# Mutating a nanobody against a bacterial DUF3791 domain-containing protein

Target sequence: MDKKLIRYTVACVNEFAANKSLTEKQAFYYLCNHGAMDFLVEFYDVEHTLSFEDAINDLTLVSQQNGGKIQ

Starting nanobody, numbered sequentially along the chain: QVQLQESGGGLVQAGGSLRLSCAASGYTISDYNMGWYRQAPGKEREFVAAISSNGRTGYADSVKGRFTISRDNAKNTVYLQMNSLKPEDTAVYYCAALRGFLGQAEYWGQGTQVTVSS

The two are predicted to dock like this:
Amino acid sequence: MDKKLIRYTVACVNEFAANKSLTEKQAFYYLCNHGAMDFLVEFYDVEHTLSFEDAINDLTLVSQQNGGKIQ
Amino acid sequence: QVQLQESGGGLVQAGGSLRLSCAASGYTISDYNMGWYRQAPGKEREFVAAISSNGRTGYADSVKGRFTISRDNAKNTVYLQMNSLKPEDTAVYYCAALRGFLGQAEYWGQGTQVTVSS
């Protein structure tokens, strides 16, 4: 995995955790379990050009499409 | 004011093809991510395809390999080529100007009906 991708992935997990009032561990497992981590890796080239607000919104929506309940 | 206008919907037999167009006015699509969503009766609106401002595309699993999104920035228009259509593709199709890549739409089109008969 590319170092830039790993750093961005970690940043998104941390920002998602802060936004949703989760621990970083909770956010990581939630995003992984609902396909959002796979989405972030696949579409890194688009997602890293967005604000964190917009990227977090994408992660929230992908998670919800896959059964996630966090809004 | 921003308007997105879809066209190209209609009735088609299963296995057939349709090409949807989305013409934008009051809005320059070249700087924005654009998408197609669809809504079947009694169901929530669902993601179909997105194209980023730099041309990266993404698709729902149910349409991969059958649908192709494209953009023509000179015509300020987004397209959805739909091949190998199935009855379950029947829905109102909406063009959207997106904030994220799969995210919330800032603007929605009116929708165009696609009906796939068996």

All structures and binding outcomes here were computed, not measured.

## Round 1: F101Y/G103P

In the binder's CDR3, Phe101 packed against target Phe39, Phe43 and Val46, and its backbone hydrogen-bonded to target Asp58. Binder Gly103 grazed target Asp58 and Leu61. Bearing F101Y/G103P, the binder was predicted to bind far less strongly. No reliable complex emerged; either a buried hydroxyl or a stiffened loop could have been responsible.

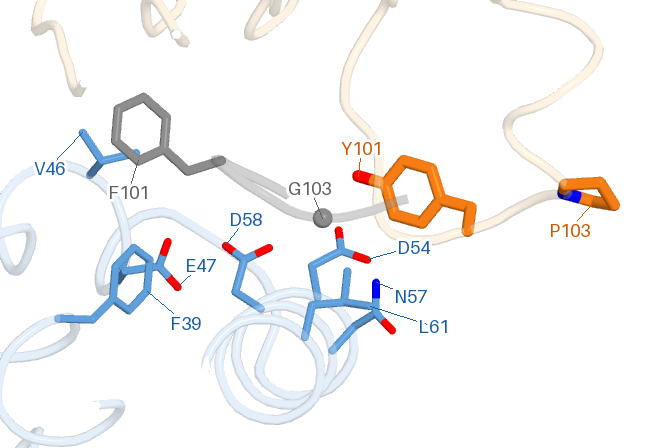
F101Y/G103P overlaid on the earlier pose near target Phe39, Val46 and Asp58, with old side chains gray, new ones orange and target residues blue. Here and below, any dashes link polar atoms that lie close in one sampled model; some don't hold up in repeat predictions, and the text doesn't count them.

## Round 2: R56S/Q104P

Binder Arg56, in CDR2, formed a salt bridge with target Asp45, hydrogen-bonded to the Glu42 backbone and lay against Phe43 and Val46. In CDR3, Gln104 touched target Asn57. The prediction marked R56S/Q104P as probably a worse binder. Its placement was uncertain, though serine could hardly have replaced arginine's reach and charge.

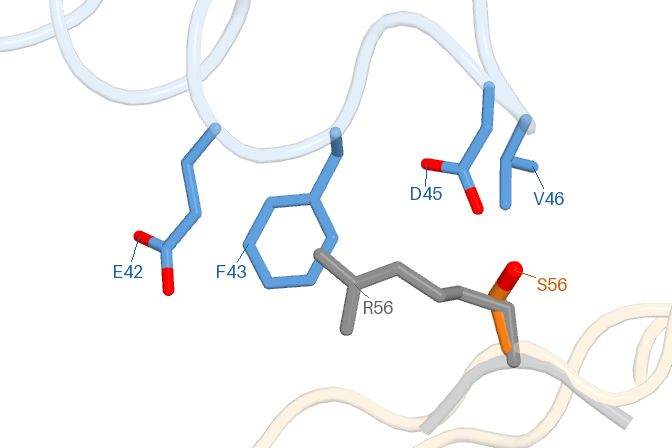
R56S overlaid on the earlier pose near target Glu42, Phe43, Asp45 and Val46.

## Round 3: S52R/L102K

Binder Ser52, in CDR2, rested on target Val46, while Leu102 packed on target Phe39 and made a backbone hydrogen bond to Asp58. Modelling suggested that S52R/L102K might render the binder far less potent at binding than the running best. No dependable pose resulted. Both mutations put charges beside hydrophobic groups, which probably cost hydration without compensation.

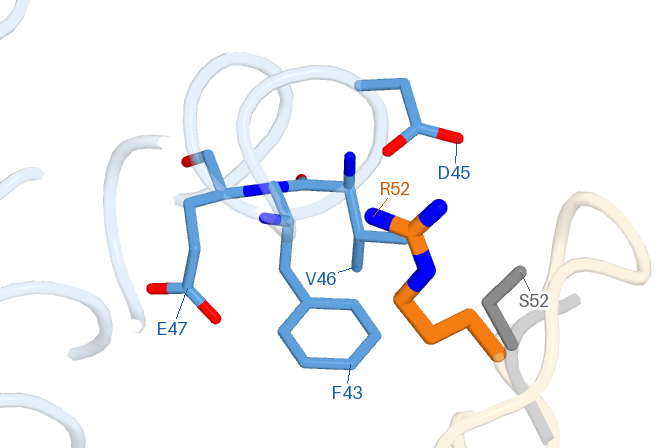
S52R overlaid on the earlier pose near target Phe43, Asp45 and Val46.

## Round 4: N33Y/G100K

Binder Asn33, in CDR1, brushed target Val46 and Leu50; Gly100, in CDR3, brushed target Leu50, Asp54 and Asp58. On evaluation, N33Y/G100K was predicted to bind far more weakly than the running best. The complex was unresolved, but light contact evidently need not mean room for larger residues.

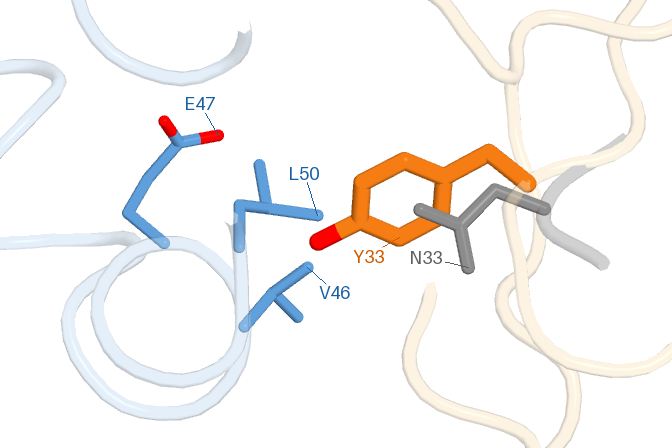
N33Y overlaid on the earlier pose near target Val46, Glu47 and Leu50.

## Round 5: L102P

Binder Leu102 met target Phe39 through its side chain and Asp58 through its backbone. With proline there, the binder was expected to bind far less strongly, and it had no convincing pose. Proline lacks a backbone NH and restricts loop geometry, so it probably disrupted the bond to Asp58.

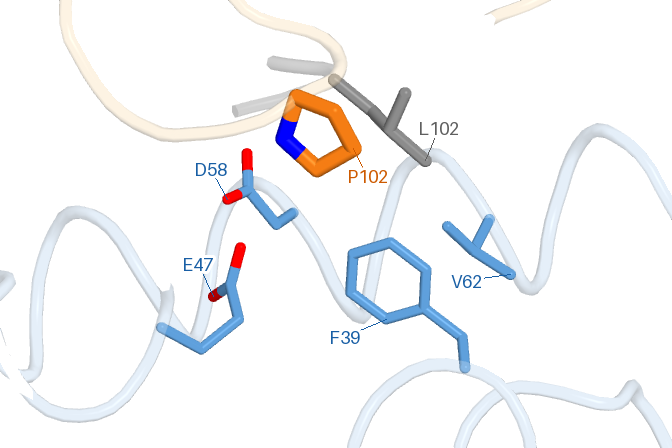
L102P near target Phe39, Asp58 and Val62.

## Round 6: T57L/L102M

Binder Thr57, in CDR2, only skimmed target Phe43, and Leu102 lay on target Phe39. The model rated T57L/L102M as probably neutral. Met102 kept the backbone bond and added target Val62, but binder Phe101 lost target Phe39 and Gln104 lost target Asn57. Leu57 remained peripheral. Gains and losses apparently balanced, and the starting design stayed the running best.

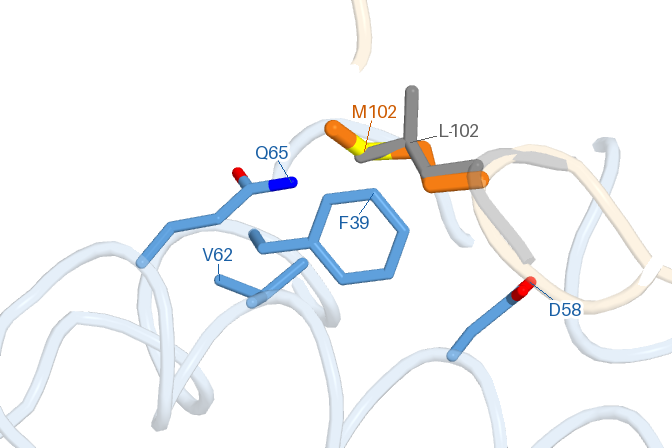
L102M near target Phe39, Asp58 and Val62.

## Round 7: S52A/L102I

Binder Ser52 and Leu102 contacted target Val46 and Phe39, respectively. The prediction was that S52A/L102I might make the binder more potent at binding, and it became the running best. Ala52 kept its contact, and Ile102 added target Leu61 and Val62, although binder Gln104 left target Asn57. Shedding a hydroxyl and broadening the hydrophobic packing were both plausible, unseparated causes.

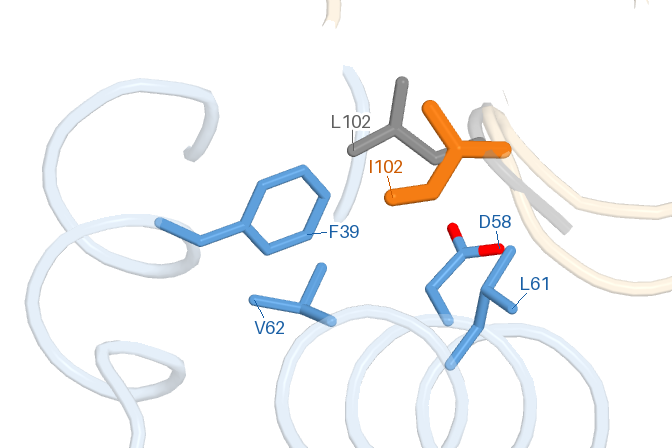
L102I near target Phe39, Asp58, Leu61 and Val62.

## Round 8: R56S

Binder Arg56 still engaged target Glu42, Phe43, Asp45 and Val46. Evaluated alone, R56S was computed to bind more weakly than the running best. Ser56 barely reached Asp45 and Val46. The loss of the salt bridge, hydrogen bond and packing suggested that both length and charge mattered.

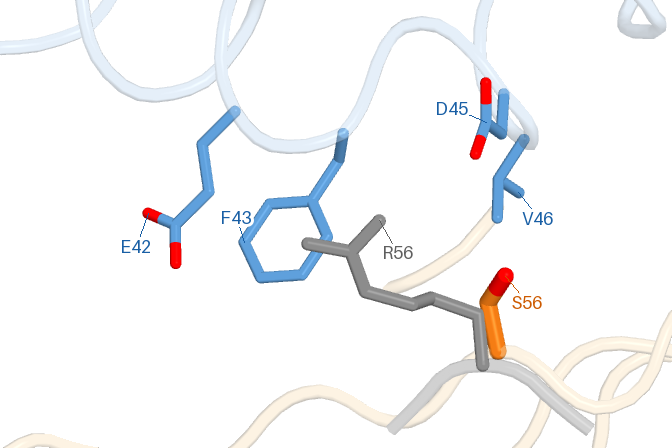
R56S near target Glu42, Phe43, Asp45 and Val46.

## Round 9: G103L

The backbone of binder Gly103 now hydrogen-bonded to target Asp58. Carrying G103L, the binder was predicted to bind far less strongly. It could not be placed reliably, perhaps because leucine was too bulky where CDR3 pressed against the target helix.

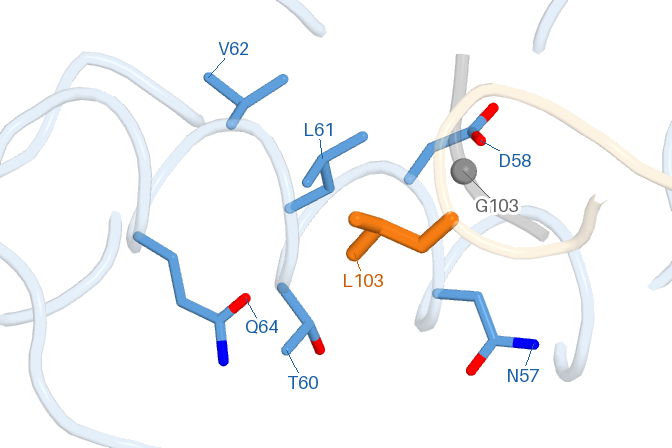
G103L overlaid on the earlier pose near target Asn57, Asp58 and Leu61.

## Round 10: F101R/I102A

Together, binder Phe101 and Ile102 covered target Phe39, Phe43, Val46, Leu61 and Val62. The model classed F101R/I102A as probably a much worse binder and gave no firm pose. Charging one side chain and shortening the other presumably removed much of the hydrophobic contact.

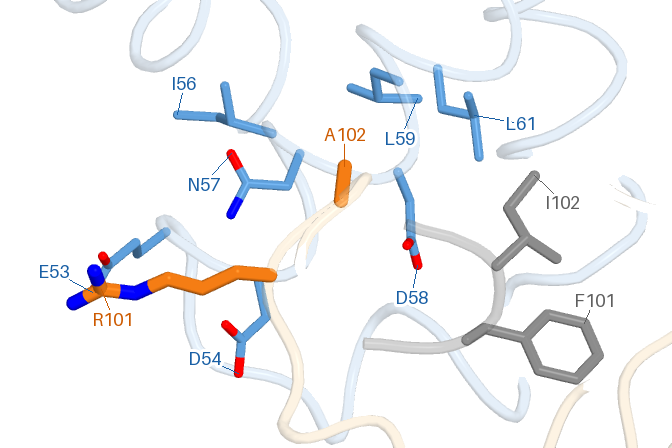
F101R/I102A overlaid on the earlier pose near target Asp54, Asp58 and Leu61.

## Round 11: G100V/F101Y

Binder Gly100 lay lightly against target Leu50, Asp54 and Asp58, next to Phe101 on the target's hydrophobic patch. G100V/F101Y was predicted to leave the binder far less potent at binding. With no trustworthy complex, crowding by valine could not be distinguished from the cost of tyrosine's hydroxyl.

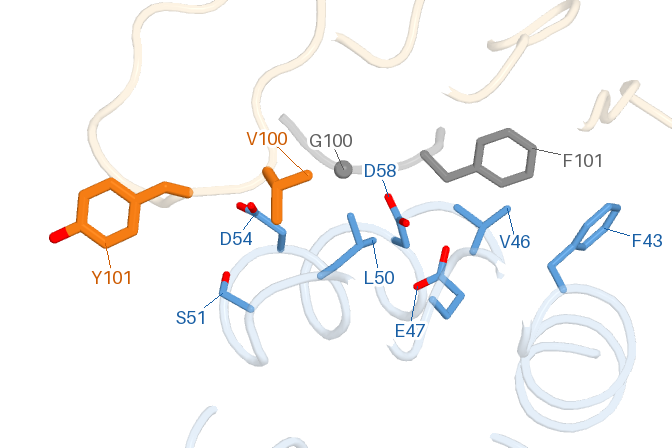
G100V/F101Y overlaid on the earlier pose near target Val46, Leu50 and Asp58.

## Round 12: G58F

Binder Gly58, in CDR2, scarcely touched target Phe43. Once evaluated, G58F was predicted to bind far more strongly and became the running best. The new ring packed on target Phe39 and Phe43, probably covering exposed aromatic surface. Binder framework residue Phe47 also gained target Leu61, and binder Asn54 hydrogen-bonded to target Asp45, while Ile102 lost target Val62.

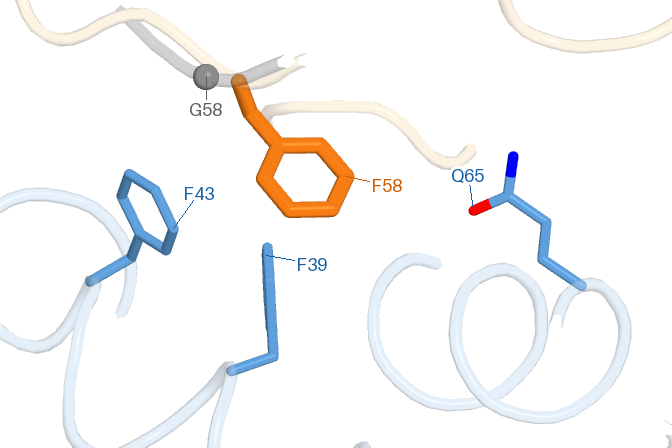
G58F near target Phe39, Phe43 and Gln65.

## Round 13: N54W/F101G

Binder Asn54, in CDR2, bonded to target Asp45, and Phe101 packed on target Phe39, Phe43 and Val46. Bearing N54W/F101G, the binder was expected to bind far less strongly. No credible pose remained. Removing the ring probably left a cavity, though tryptophan might also have displaced the polar contact.

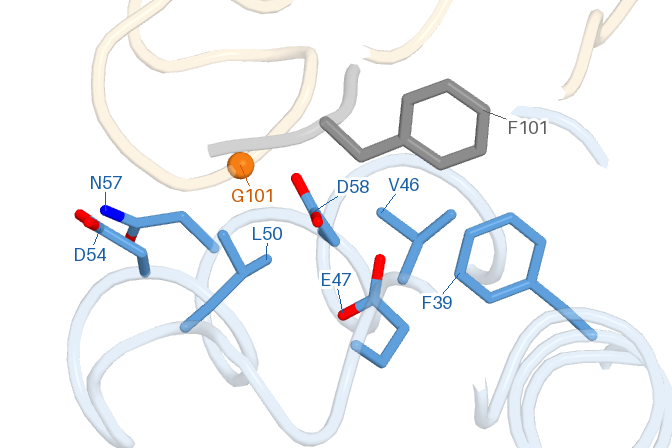
F101G overlaid on the earlier pose near target Phe39, Val46 and Asp58.

## Round 14: R56K/R99L

Binder Arg56 paired with target Asp45, and Arg99, in CDR3, with target Glu53 and Asp54. The prediction labelled R56K/R99L probably a worse binder. Lys56 preserved the arginine's contacts, whereas Leu99 only grazed target Leu50 and Asp54. The missing salt bridges were the likelier cause, although neither mutation was isolated.

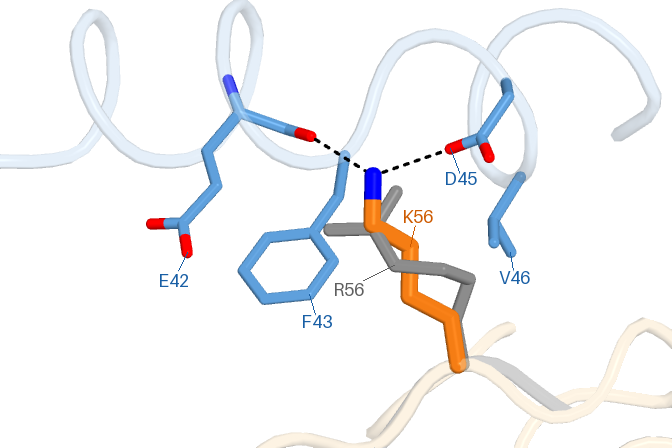
R56K near target Glu42, Phe43, Asp45 and Val46.

## Round 15: I102E

Binder Ile102 packed against target Phe39, Asp58 and Leu61. In the model, I102E rendered the binder far less potent at binding, with no settled pose. A carboxylate probably suited neither the hydrophobic neighbours nor the like charge of Asp58.

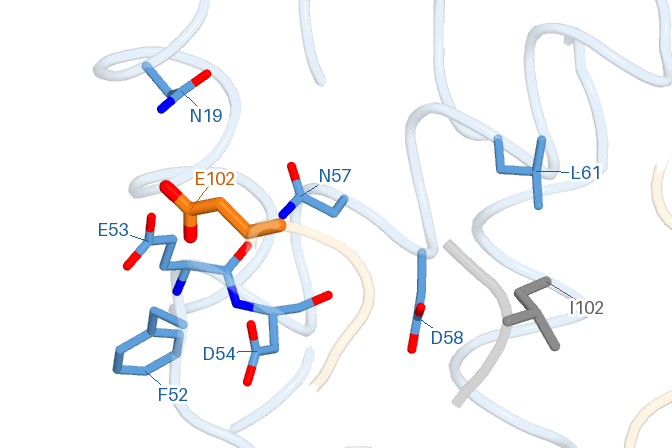
I102E overlaid on the earlier pose near target Asp54, Asp58 and Leu61.

## Round 16: F58W/I102T

Binder Phe58 and Ile102 shared target Phe39, also touching Phe43 and Leu61, respectively. When evaluated, F58W/I102T was predicted to bind far more weakly than the running best. Trp58 added target Val62 and Gln65. Thr102 gained a hydrogen bond to target Asp58 but lost Leu61, and binder Arg99 lost target Glu53. The added contacts apparently could not offset these losses.

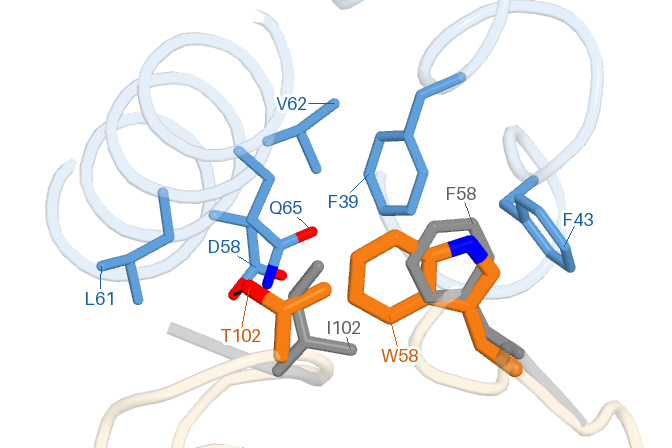
F58W/I102T near target Phe39, Phe43, Asp58 and Leu61.

## Round 17: R56K/F101Y

Binder Arg56 held target Asp45, and both it and Phe101 lay against target Phe43 and Val46. With R56K/F101Y, the binder was computed to bind far less strongly and lacked a reliable pose. Because lysine had preserved the contacts in round 14, suspicion fell on tyrosine's hydroxyl.

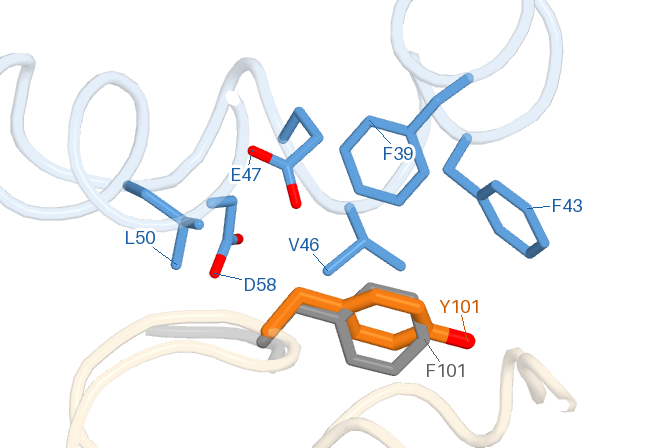
F101Y near target Phe39, Phe43, Val46 and Asp58.

## Round 18: F58S/R99H

Binder Phe58 covered target Phe39 and Phe43, while Arg99 bridged target Glu53 and Asp54. The model judged F58S/R99H probably a much worse binder. Ser58 retained only Phe43, the shorter and mostly neutral His99 formed no salt bridge, and binder Phe47 lost target Leu61. Packing and charge pairing probably both suffered.

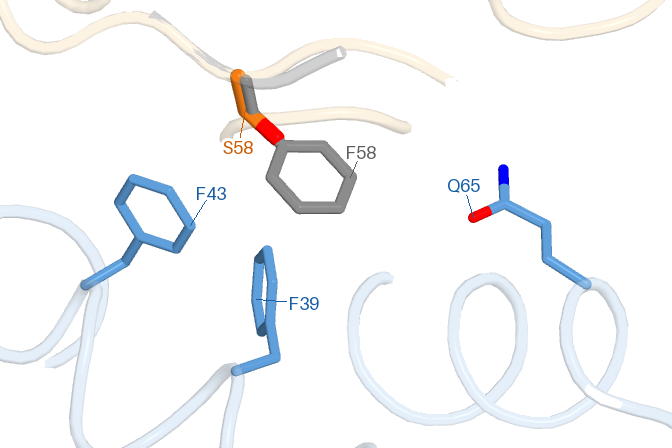
F58S near target Phe39, Phe43 and Gln65.

## Round 19: T28S/G103S

Binder Thr28, in CDR1, had no persistent target contact, and Gly103 bonded to target Asp58 through its backbone. Modelling indicated that T28S/G103S might render the binder far more potent at binding, making it the running best. Ser103 kept that bond and added hydrogen bonds to both the side chain and backbone of Asp58, while binder Gln104 regained target Asn57. Ser28 stayed uninvolved, so a small hydroxyl fitting where leucine had not was the likelier, though unisolated, explanation.

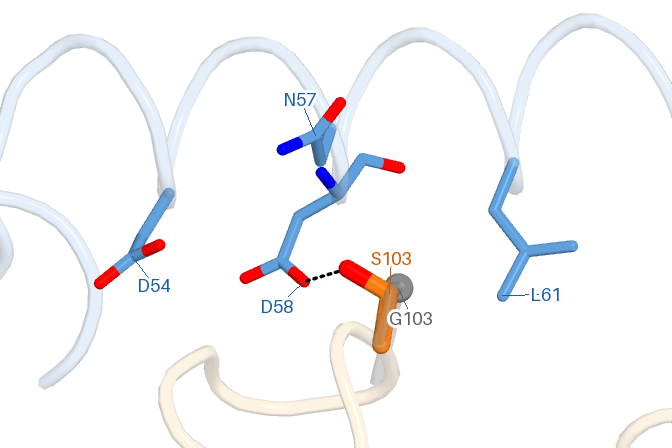
G103S near target Asp54, Asn57, Asp58 and Leu61.

## The final design

The best design overall carried T28S/S52A/G58F/L102I/G103S. It had a confidently modelled interface and was predicted to bind far more strongly than the start.

Final sequence: QVQLQESGGGLVQAGGSLRLSCAASGYSISDYNMGWYRQAPGKEREFVAAIASNGRTFYADSVKGRFTISRDNAKNTVYLQMNSLKPEDTAVYYCAALRGFISQAEYWGQGTQVTVSS

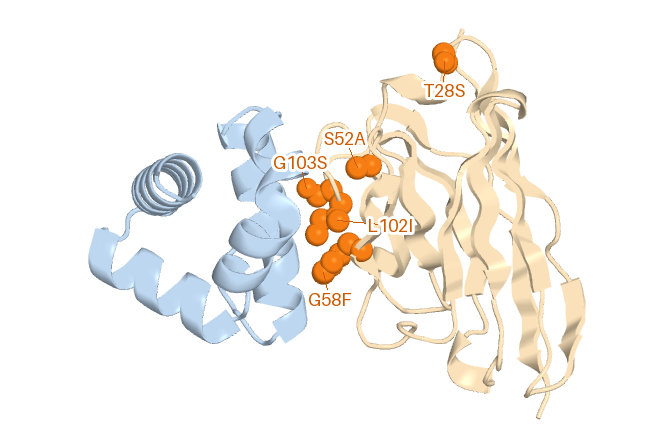
The final complex, with the target pale blue, the binder pale orange and side chains differing from the start shown as orange spheres.

## What this target wants from a binder

The predictions favored hydrophobic cover for the target's helical patch of Phe39, Phe43, Val46 and Leu61. The binder supplied phenylalanines at 58 and 101 and isoleucine at 102, supported by Phe47 and a small Ala52.

They also favored partners for the surrounding acids: a long, positive side chain at binder position 56 and Asn54 for target Asp45, and binder Arg99 for target Glu53 and Asp54. Target Asp58 took backbone hydrogen bonds from binder residues 101 to 103, with further bonds from Ser103.

Single mutations argued against proline or glutamate at binder position 102, leucine at 103 and serine at 56. Paired mutations, less conclusively, argued against replacing Phe101 even with tyrosine, enlarging Gly100 or removing the charge at 99.